# Antibody Fv variants against an Aeromonas salmonicida DUF1353 domain-containing protein

Target sequence: MLKYKTLAPMLFELLEPHTFTVNGIEYTVPAGFKTDGGTIPRALWAITSPTEYLDQYLVHDYLYTVGSQKCITRQSADALLRDSLIEAGMSTPLAYTVYITVRMFGGSHYVPH

Starting Fv, with heavy and light chains each numbered sequentially: VH: EVHLLESGGNLVQPGGSLRLSCAASGFTSSLDGISWVRQAPGKGLEWVSGVYFLVGITDYADAVKGRFTITRDNSKNTLYLQMNSLRAEDTAIYYCAKLEFLGSGFSLSSWGQGTLVTVSS VL: DIQMTQSPSSLSASVGDRVTITCQASQDIESDLAWYQQKPGKAPELRIYDATSLYTGVPSRFSGSGSGTDFTFTISSLQPEDIATYYCQQDDDSPFTFGPGTKVDIK

A model of the two together, with the target as the first chain:
Amino acid sequence: MLKYKTLAPMLFELLEPHTFTVNGIEYTVPAGFKTDGGTIPRALWAITSPTEYLDQYLVHDYLYTVGSQKCITRQSADALLRDSLIEAGMSTPLAYTVYITVRMFGGSHYVPH
Amino acid sequence: EVHLLESGGNLVQPGGSLRLSCAASGFTSSLDGISWVRQAPGKGLEWVSGVYFLVGITDYADAVKGRFTITRDNSKNTLYLQMNSLRAEDTAIYYCAKLEFLGSGFSLSSWGQGTLVTVSS
Amino acid sequence: DIQMTQSPSSLSASVGDRVTITCQASQDIESDLAWYQQKPGKAPELRIYDATSLYTGVPSRFSGSGSGTDFTFTISSLQPEDIATYYCQQDDDSPFTFGPGTKVDIK
């Protein structure tokens, strides 16, 4: 689990840079990046812990903020979320529920180029 | 084998209320939902509202926000559209349609026959 | 909300003609577009999903192309049963808005 500073009950600040890859290309979430899981519809908080998968939600929030500028589509960011949740131990049915929900309702949070 | 049947369309006065029902059966995936789509006489299709069944997340077109509400009975196969503060421009055939996840997005893969709502003095 | 436009609003063509209909989105919707056929007096029917994929049972004379903001629906050889109004719909972000429709008639 990455290291965070808690700023509020549902607001976290990344303390150290986090590097990840998409299709062999490396990306870095900078230290100081703030996440509230805001790209994940709030109704999902009733069925999954937002803090258990905070690392995966951080990356998703980041890609929704800068992904268009870095040539990552919203479709790719959402698929990465699903796959990374499964890899982190979330059940496949629940990971697909998260995925479907961001596919349906996440578009207003994705920053266009 | 998917069946959708709308009911409850009627003639109502402006400012009135009406509740539409969508009886749905034959759904095989928990990833699906239902949308309401309307079509004014001689006009195009207009998305009205929808729900994703598993989580119960709903959304509405701007034209109906605050006036229309989707609800479910304890029956998992019946959806309601409560329409309040009706206006003449709400006059339309109202369809319910299966919102099916296909590929990377959603499509209305099965449609009911529609129910007519007329809002007129 | 994402606004959708279509061109043309109507057309007439002969049986066997290639028919092309275009749809434009007010913002990049990637490939999140569906095409529907509505025959007179009937409910709409899904023909293309995800911009390019044929729905089950749809004849191969129907096709879709495009991504981003510009999309095309094609009937390679128009048949009499293809008389209908055709609608595009974006499914990138709820509310899932429709285009205004294109009426296709036979000459």

All structures and binding outcomes here are computed predictions, and none comes from an experiment.

## 1. Heavy position 55

This mutant has proline in place of heavy Val55, a CDR-H2 residue that only grazes target Leu44, Ile47, Thr97 and Thr101. Predicted binding is essentially unchanged, and the starting design remains the parent.

The proline rests on target Thr97, and heavy Leu31 picks up target Tyr96. Meanwhile, heavy Leu54 lets go of Thr97 and heavy Ile57 leaves target Ala43. These small gains and losses probably cancel.

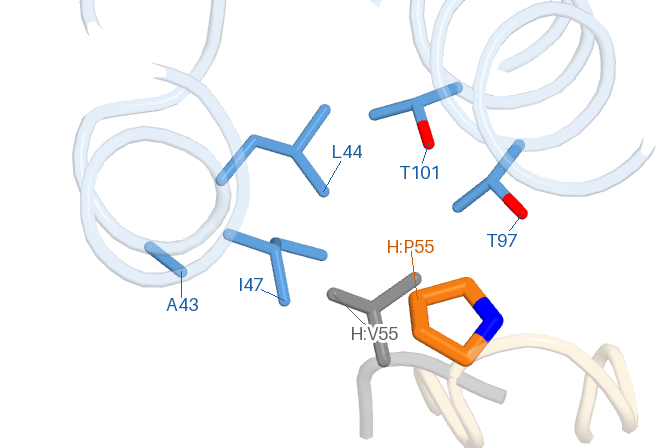
Proline in place of heavy Val55 near target Leu44, Ile47, Thr97 and Thr101, with the old side chain gray, the new one orange and the target's residues blue. Each close-up shows one of several predicted models, with close polar atoms joined by dashes; the text goes by what most predictions agree on, which may be fewer bonds.

## 2. Light positions 30 and 92

Glutamine goes in place of light Glu30 and serine in place of light Asp92. Glu30, in CDR-L1, lies against target Thr73, Arg74 and Gln75 and hydrogen-bonds to the backbone of the last two. Asp92, in CDR-L3, holds Arg74 through a salt bridge and a backbone hydrogen bond. The pair is predicted to diminish binding and is not kept.

Gln30 still touches Thr73 and Gln75 but makes neither hydrogen bond, while Ser92 keeps the backbone bond without the salt bridge. Losing polar contacts with nothing in return is a plausible cause, though the two mutations cannot be judged separately.

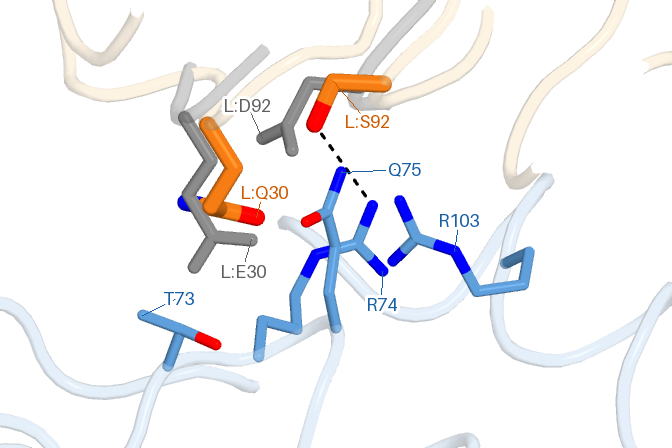
Glutamine in place of light Glu30 and serine in place of light Asp92, with target Thr73, Arg74, Gln75 and Arg103.

## 3. Light positions 32 and 93

Here glutamate stands in place of both light Asp32 and light Asp93. Asp32 hydrogen-bonds to target Gln75 and forms a salt bridge with target Arg103. Asp93 sits against target Gly107 and Ser108 and bonds to their backbone. The change is predicted to diminish binding, so the parent stays.

The mutant cannot be placed reliably on the target, leaving its contacts unknown. Both charges are preserved, so the extra length may be a poor fit at one or both sites.

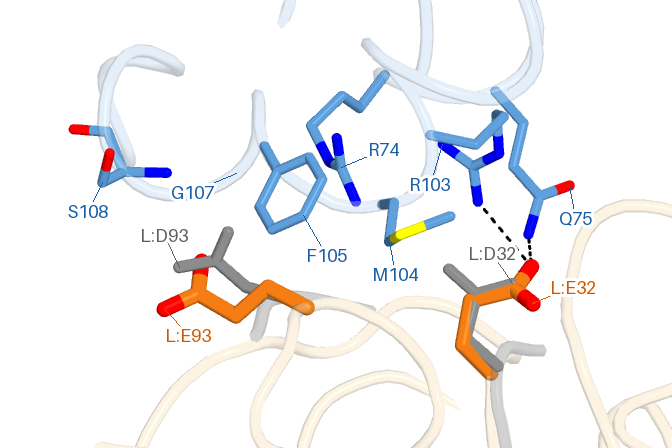
Glutamate in place of light Asp32 and light Asp93, with target residues including Gln75, Arg103, Gly107 and Ser108.

## 4. Light positions 30 and 50

The mutations are aspartate in place of light Glu30 and glycine in place of light Asp50. Glu30 bonds to the backbone of target Arg74 and Gln75, whereas Asp50, in CDR-L2, merely brushes Gln75. Together they are predicted to diminish binding, and both are dropped.

No dependable binding geometry emerges. A shorter reach at position 30, or a looser loop and lost charge at position 50, could be responsible.

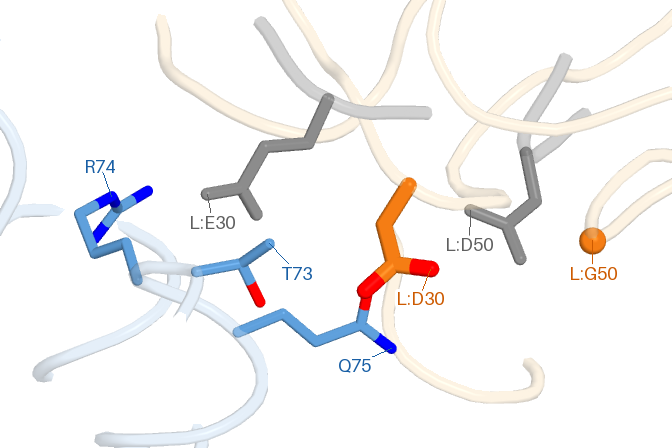
Aspartate in place of light Glu30 and glycine in place of light Asp50, with target Thr73, Arg74 and Gln75.

## 5. Heavy position 101

Aspartate is put in place of heavy Phe101, whose ring extends from CDR-H3 onto Tyr99, Ile100 and Arg103 on a target helix. This is predicted to diminish binding, and the phenylalanine stays.

The modelled complex is too uncertain to show new contacts. A small charged group is probably a poor substitute for a ring covering largely nonpolar surface, even with an arginine nearby.

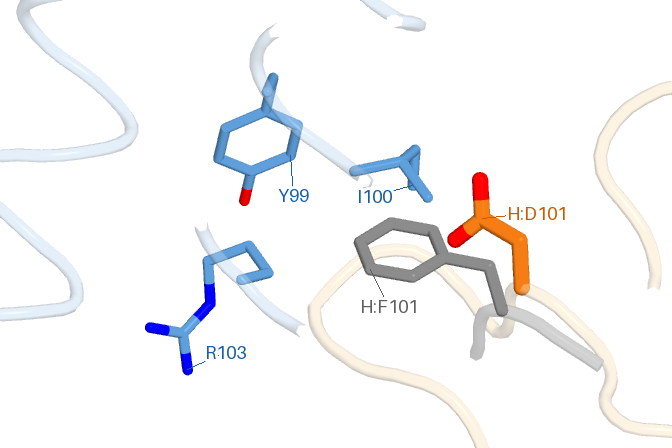
Aspartate in place of heavy Phe101, laid onto the parent's pose beside target Tyr99, Ile100 and Arg103.

## 6. Light position 30

This mutant carries only threonine in place of light Glu30, the residue that lies along target Thr73 and bonds to the backbone of Arg74 and Gln75. It is predicted to diminish binding sharply and is set aside.

Its position on the target is unresolved. Backbone NH groups at the start of a helix are good partners for a carboxylate, and a short, neutral, branched threonine probably cannot serve them as well.

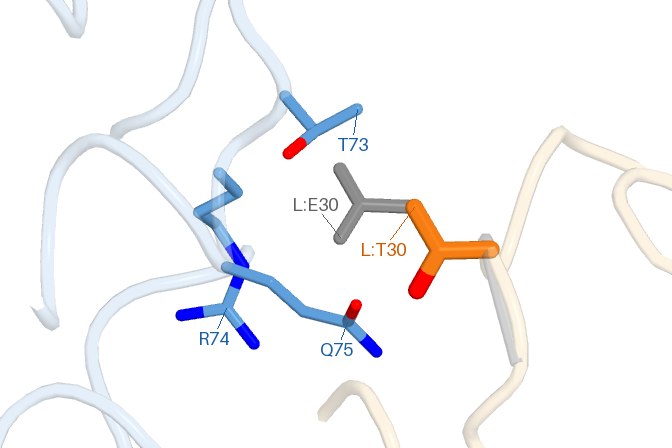
Threonine in place of light Glu30, overlaid on the parent's pose with target Thr73, Arg74 and Gln75.

## 7. Light position 93

Tyrosine goes in place of light Asp93, which contacts target Gly107 and Ser108 and hydrogen-bonds to their backbone. The mutation is predicted to boost binding greatly, and this mutant becomes the parent.

Tyr93 gives up the hydrogen bonds but lies against Gly107, Ser108 and target Arg74. Next door, light Asp92 gains a salt bridge with target Arg103. The benefit may come as much from removing a partly buried charge, which is costly to strip of water, as from adding the ring.

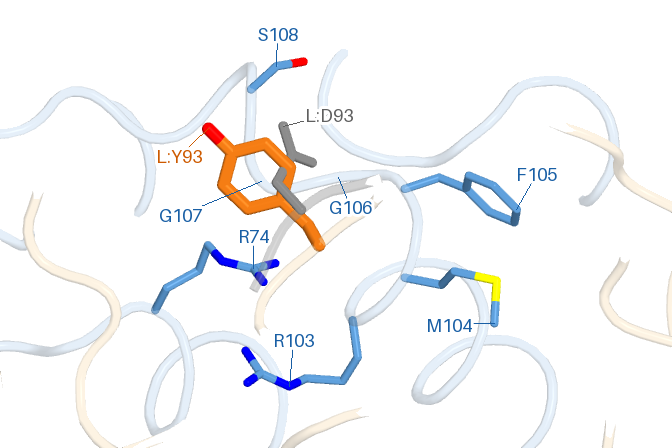
Tyrosine in place of light Asp93, with target residues including Arg74, Arg103, Gly107 and Ser108.

## 8. Heavy position 55

Proline in place of heavy Val55 is now tested in the Tyr93 parent, where the valine makes only glancing contact with target Leu44, Thr97 and Thr101. Predicted binding holds level, and the mutation is not adopted.

This time the proline settles on Leu44, while heavy Leu54 again loses Thr97. The result looks like an even trade of peripheral contacts.

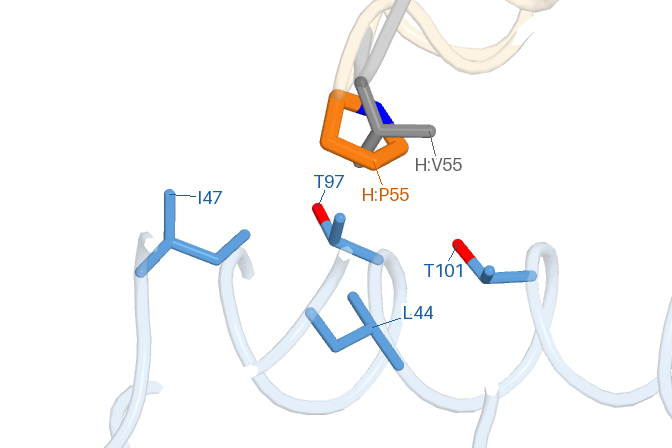
Proline in place of heavy Val55, with target Leu44, Ile47, Thr97 and Thr101.

## 9. Heavy position 57 and light position 92

Tryptophan stands in place of both heavy Ile57 and light Asp92. Ile57, in CDR-H2, touches target Ala43 and Phe105. Asp92 has salt bridges to target Arg74 and Arg103, plus its backbone bond to Arg74. The combination is predicted to boost binding, and both tryptophans join Tyr93 in the new parent.

Trp57 covers target Met104 and Phe105. Trp92 keeps the backbone bond, lies against target Arg74, Gly107 and Tyr110, and hydrogen-bonds to the Gly107 backbone. The Fv also shifts, bringing heavy Val55 onto target Ile100, Thr101 and Met104. Target Gln75 loses hydrogen bonds from heavy Ser104 and light Ser31, along with packing from light Glu30. Broader nonpolar burial seems to outweigh the lost polar contacts, but neither tryptophan can be credited alone.

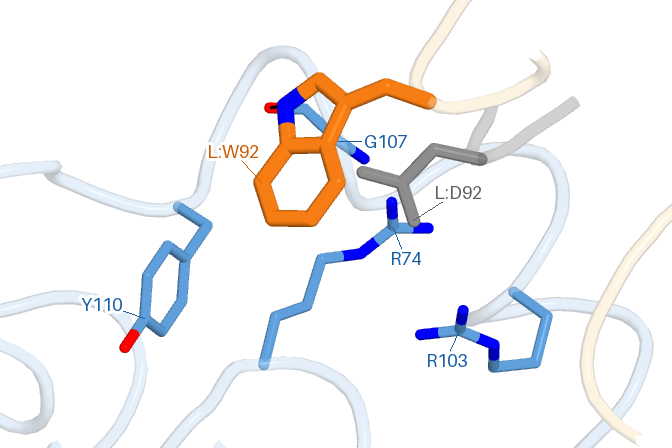
Tryptophan in place of light Asp92, with target Arg74, Arg103, Gly107 and Tyr110.

## 10. Heavy position 52 and light position 30

This mutant combines arginine in place of heavy Tyr52 with aspartate in place of light Glu30. Tyr52, in CDR-H2, rests on target Met104. Glu30 touches target Thr73 and Arg74 and still bonds to the backbone of Arg74 and Gln75. The pair is predicted to diminish binding severely, and the parent is retained.

Arg52 lies on target Ile100 and Met104, while Asp30 scarcely reaches the target. Heavy Val55 loses Ile100 and Met104, and light Asp32 loses a salt bridge with Arg74, although heavy Ser104 regains its bond to Gln75. A charge on the hydrophobic patch and lost anchoring at position 30 may both contribute.

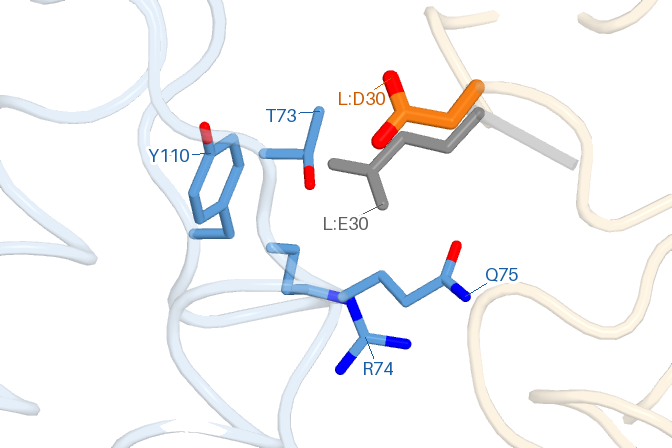
Aspartate in place of light Glu30, with target Thr73, Arg74, Gln75 and Tyr110.

## 11. Heavy positions 56 and 106

Tyrosine is put in place of heavy Gly56 and glutamine in place of heavy Phe106. Gly56 just skims target Phe105, whereas Phe106, in CDR-H3, spans target Ile100, Arg103 and Met104. These mutations are predicted to diminish binding steeply, and neither is carried forward.

Tyr56 finds no lasting partner. Gln106 touches Arg103 and bonds to its backbone but leaves Ile100 and Met104. Nearby heavy-chain contacts reshuffle, with Val55 losing target Thr101 and Met104. Lost hydrophobic cover is a likely factor, though replacing the glycine may also strain CDR-H2.

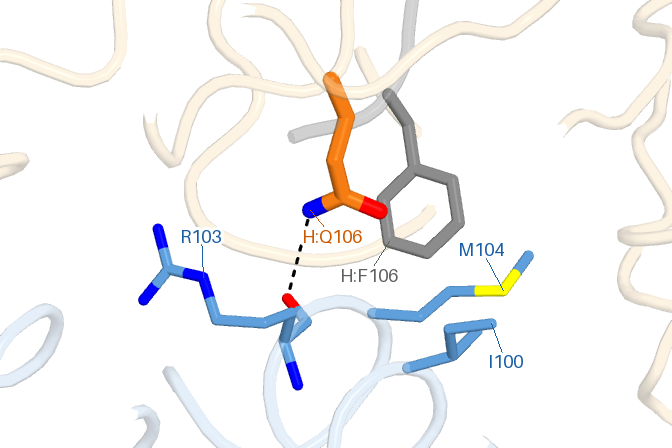
Glutamine in place of heavy Phe106, with target Ile100, Arg103 and Met104.

## 12. Heavy position 106

The sole mutation is leucine in place of heavy Phe106, the ring against target Ile100, Arg103 and Met104. It is predicted to diminish binding, so the parent is unchanged.

Leu106 reaches only Met104. Heavy Val55 also loses Ile100, and light Phe96 loses Met104. Being hydrophobic is apparently not enough here, since the broad ring seems to fill the site and support its neighbors.

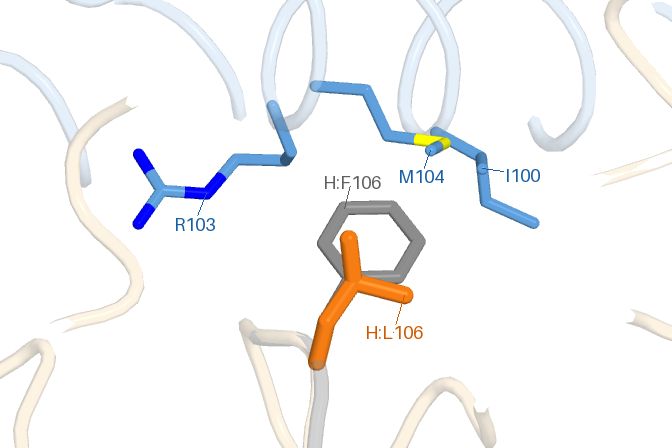
Leucine in place of heavy Phe106, with target Ile100, Arg103 and Met104.

## 13. Light positions 30 and 93

Aspartate goes in place of light Glu30 and alanine in place of light Tyr93. Glu30 contacts target Thr73 and Arg74 and the backbone of Gln75, while Tyr93 lies on target Gly107 and Ser108. Predicted binding hardly moves, and the parent keeps its residues.

Asp30 retains Thr73 and both backbone hydrogen bonds, and Ala93 touches only Gly107. Unless the two effects offset each other, a shorter acid can serve at position 30, and the ring at 93 is dispensable once Trp92 is present. This also cautions against blaming Asp30 alone for mutants 4 and 10.

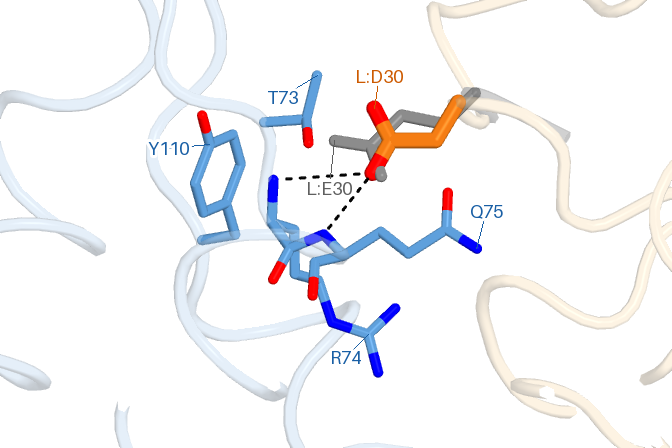
Aspartate in place of light Glu30, with target Thr73, Arg74, Gln75 and Tyr110.

## 14. Heavy position 101

Aspartate in place of heavy Phe101 is tested in the parent with both new tryptophans, where the ring still covers target Tyr99, Ile100 and Arg103. The mutation is predicted to diminish binding and is not kept.

Asp101 touches only Ile100 and forms no salt bridge with Arg103. Heavy Leu54 gains Ile100, but heavy Val55 loses target Met104. As in mutant 5, the acid probably cannot make up for the missing aromatic surface.

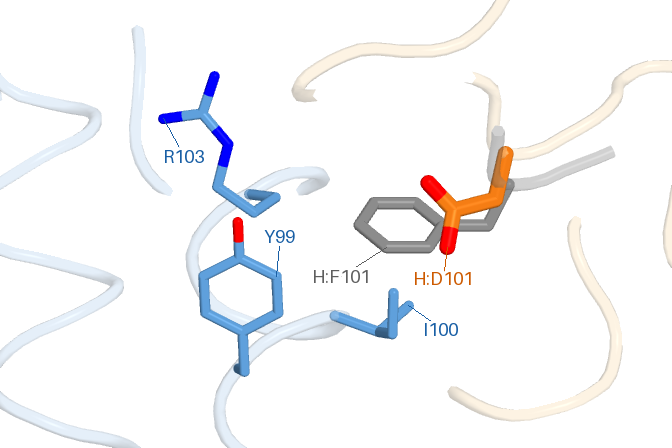
Aspartate in place of heavy Phe101, with target Tyr99, Ile100 and Arg103.

## The best design

Mutant 9 is the best overall, with tryptophan in place of heavy Ile57 and light Asp92, and tyrosine in place of light Asp93. It is predicted to boost binding greatly over the starting design, and its interface is modelled with confidence.

Final sequence: VH: EVHLLESGGNLVQPGGSLRLSCAASGFTSSLDGISWVRQAPGKGLEWVSGVYFLVGWTDYADAVKGRFTITRDNSKNTLYLQMNSLRAEDTAIYYCAKLEFLGSGFSLSSWGQGTLVTVSS VL: DIQMTQSPSSLSASVGDRVTITCQASQDIESDLAWYQQKPGKAPELRIYDATSLYTGVPSRFSGSGSGTDFTFTISSLQPEDIATYYCQQDWYSPFTFGPGTKVDIK

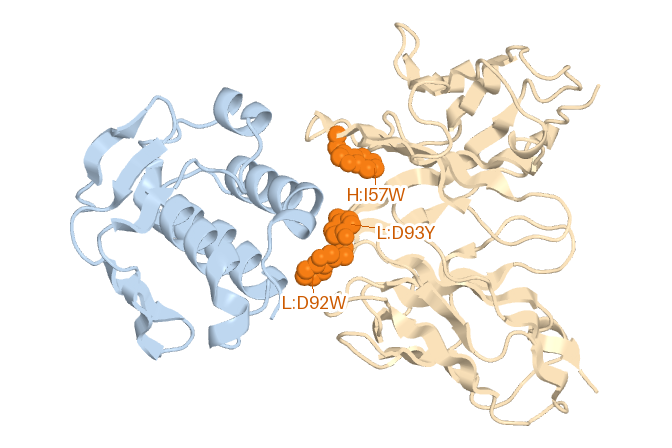
The whole final complex, with the target pale blue, the Fv pale orange and the side chains that differ from the start as orange spheres.

## What the predictions favor

The predictions favor broad nonpolar cover of the target's helical face at Tyr99, Ile100, Arg103, Met104 and Phe105. Phenylalanine suits heavy 101 and 106, supported by heavy Tyr52, Val55 and Trp57 and light Phe96. Acid at heavy 101 and smaller side chains at heavy 106 are best avoided. Arginine at heavy 52 is suspect, though it appears only in a double mutant.

Around target Arg74, Gln75 and Arg103, the favored pattern keeps an acid at light 30 for backbone hydrogen bonds and light Asp32 for salt bridges. Glutamate is the safer choice at position 30, and threonine is strongly disfavored.

Toward target Gly107, Ser108 and Tyr110, uncharged side chains are preferred: tryptophan at light 92, supported only together with heavy Trp57, and tyrosine or possibly alanine at light 93. A nearby target arginine does not by itself make an acid the best choice.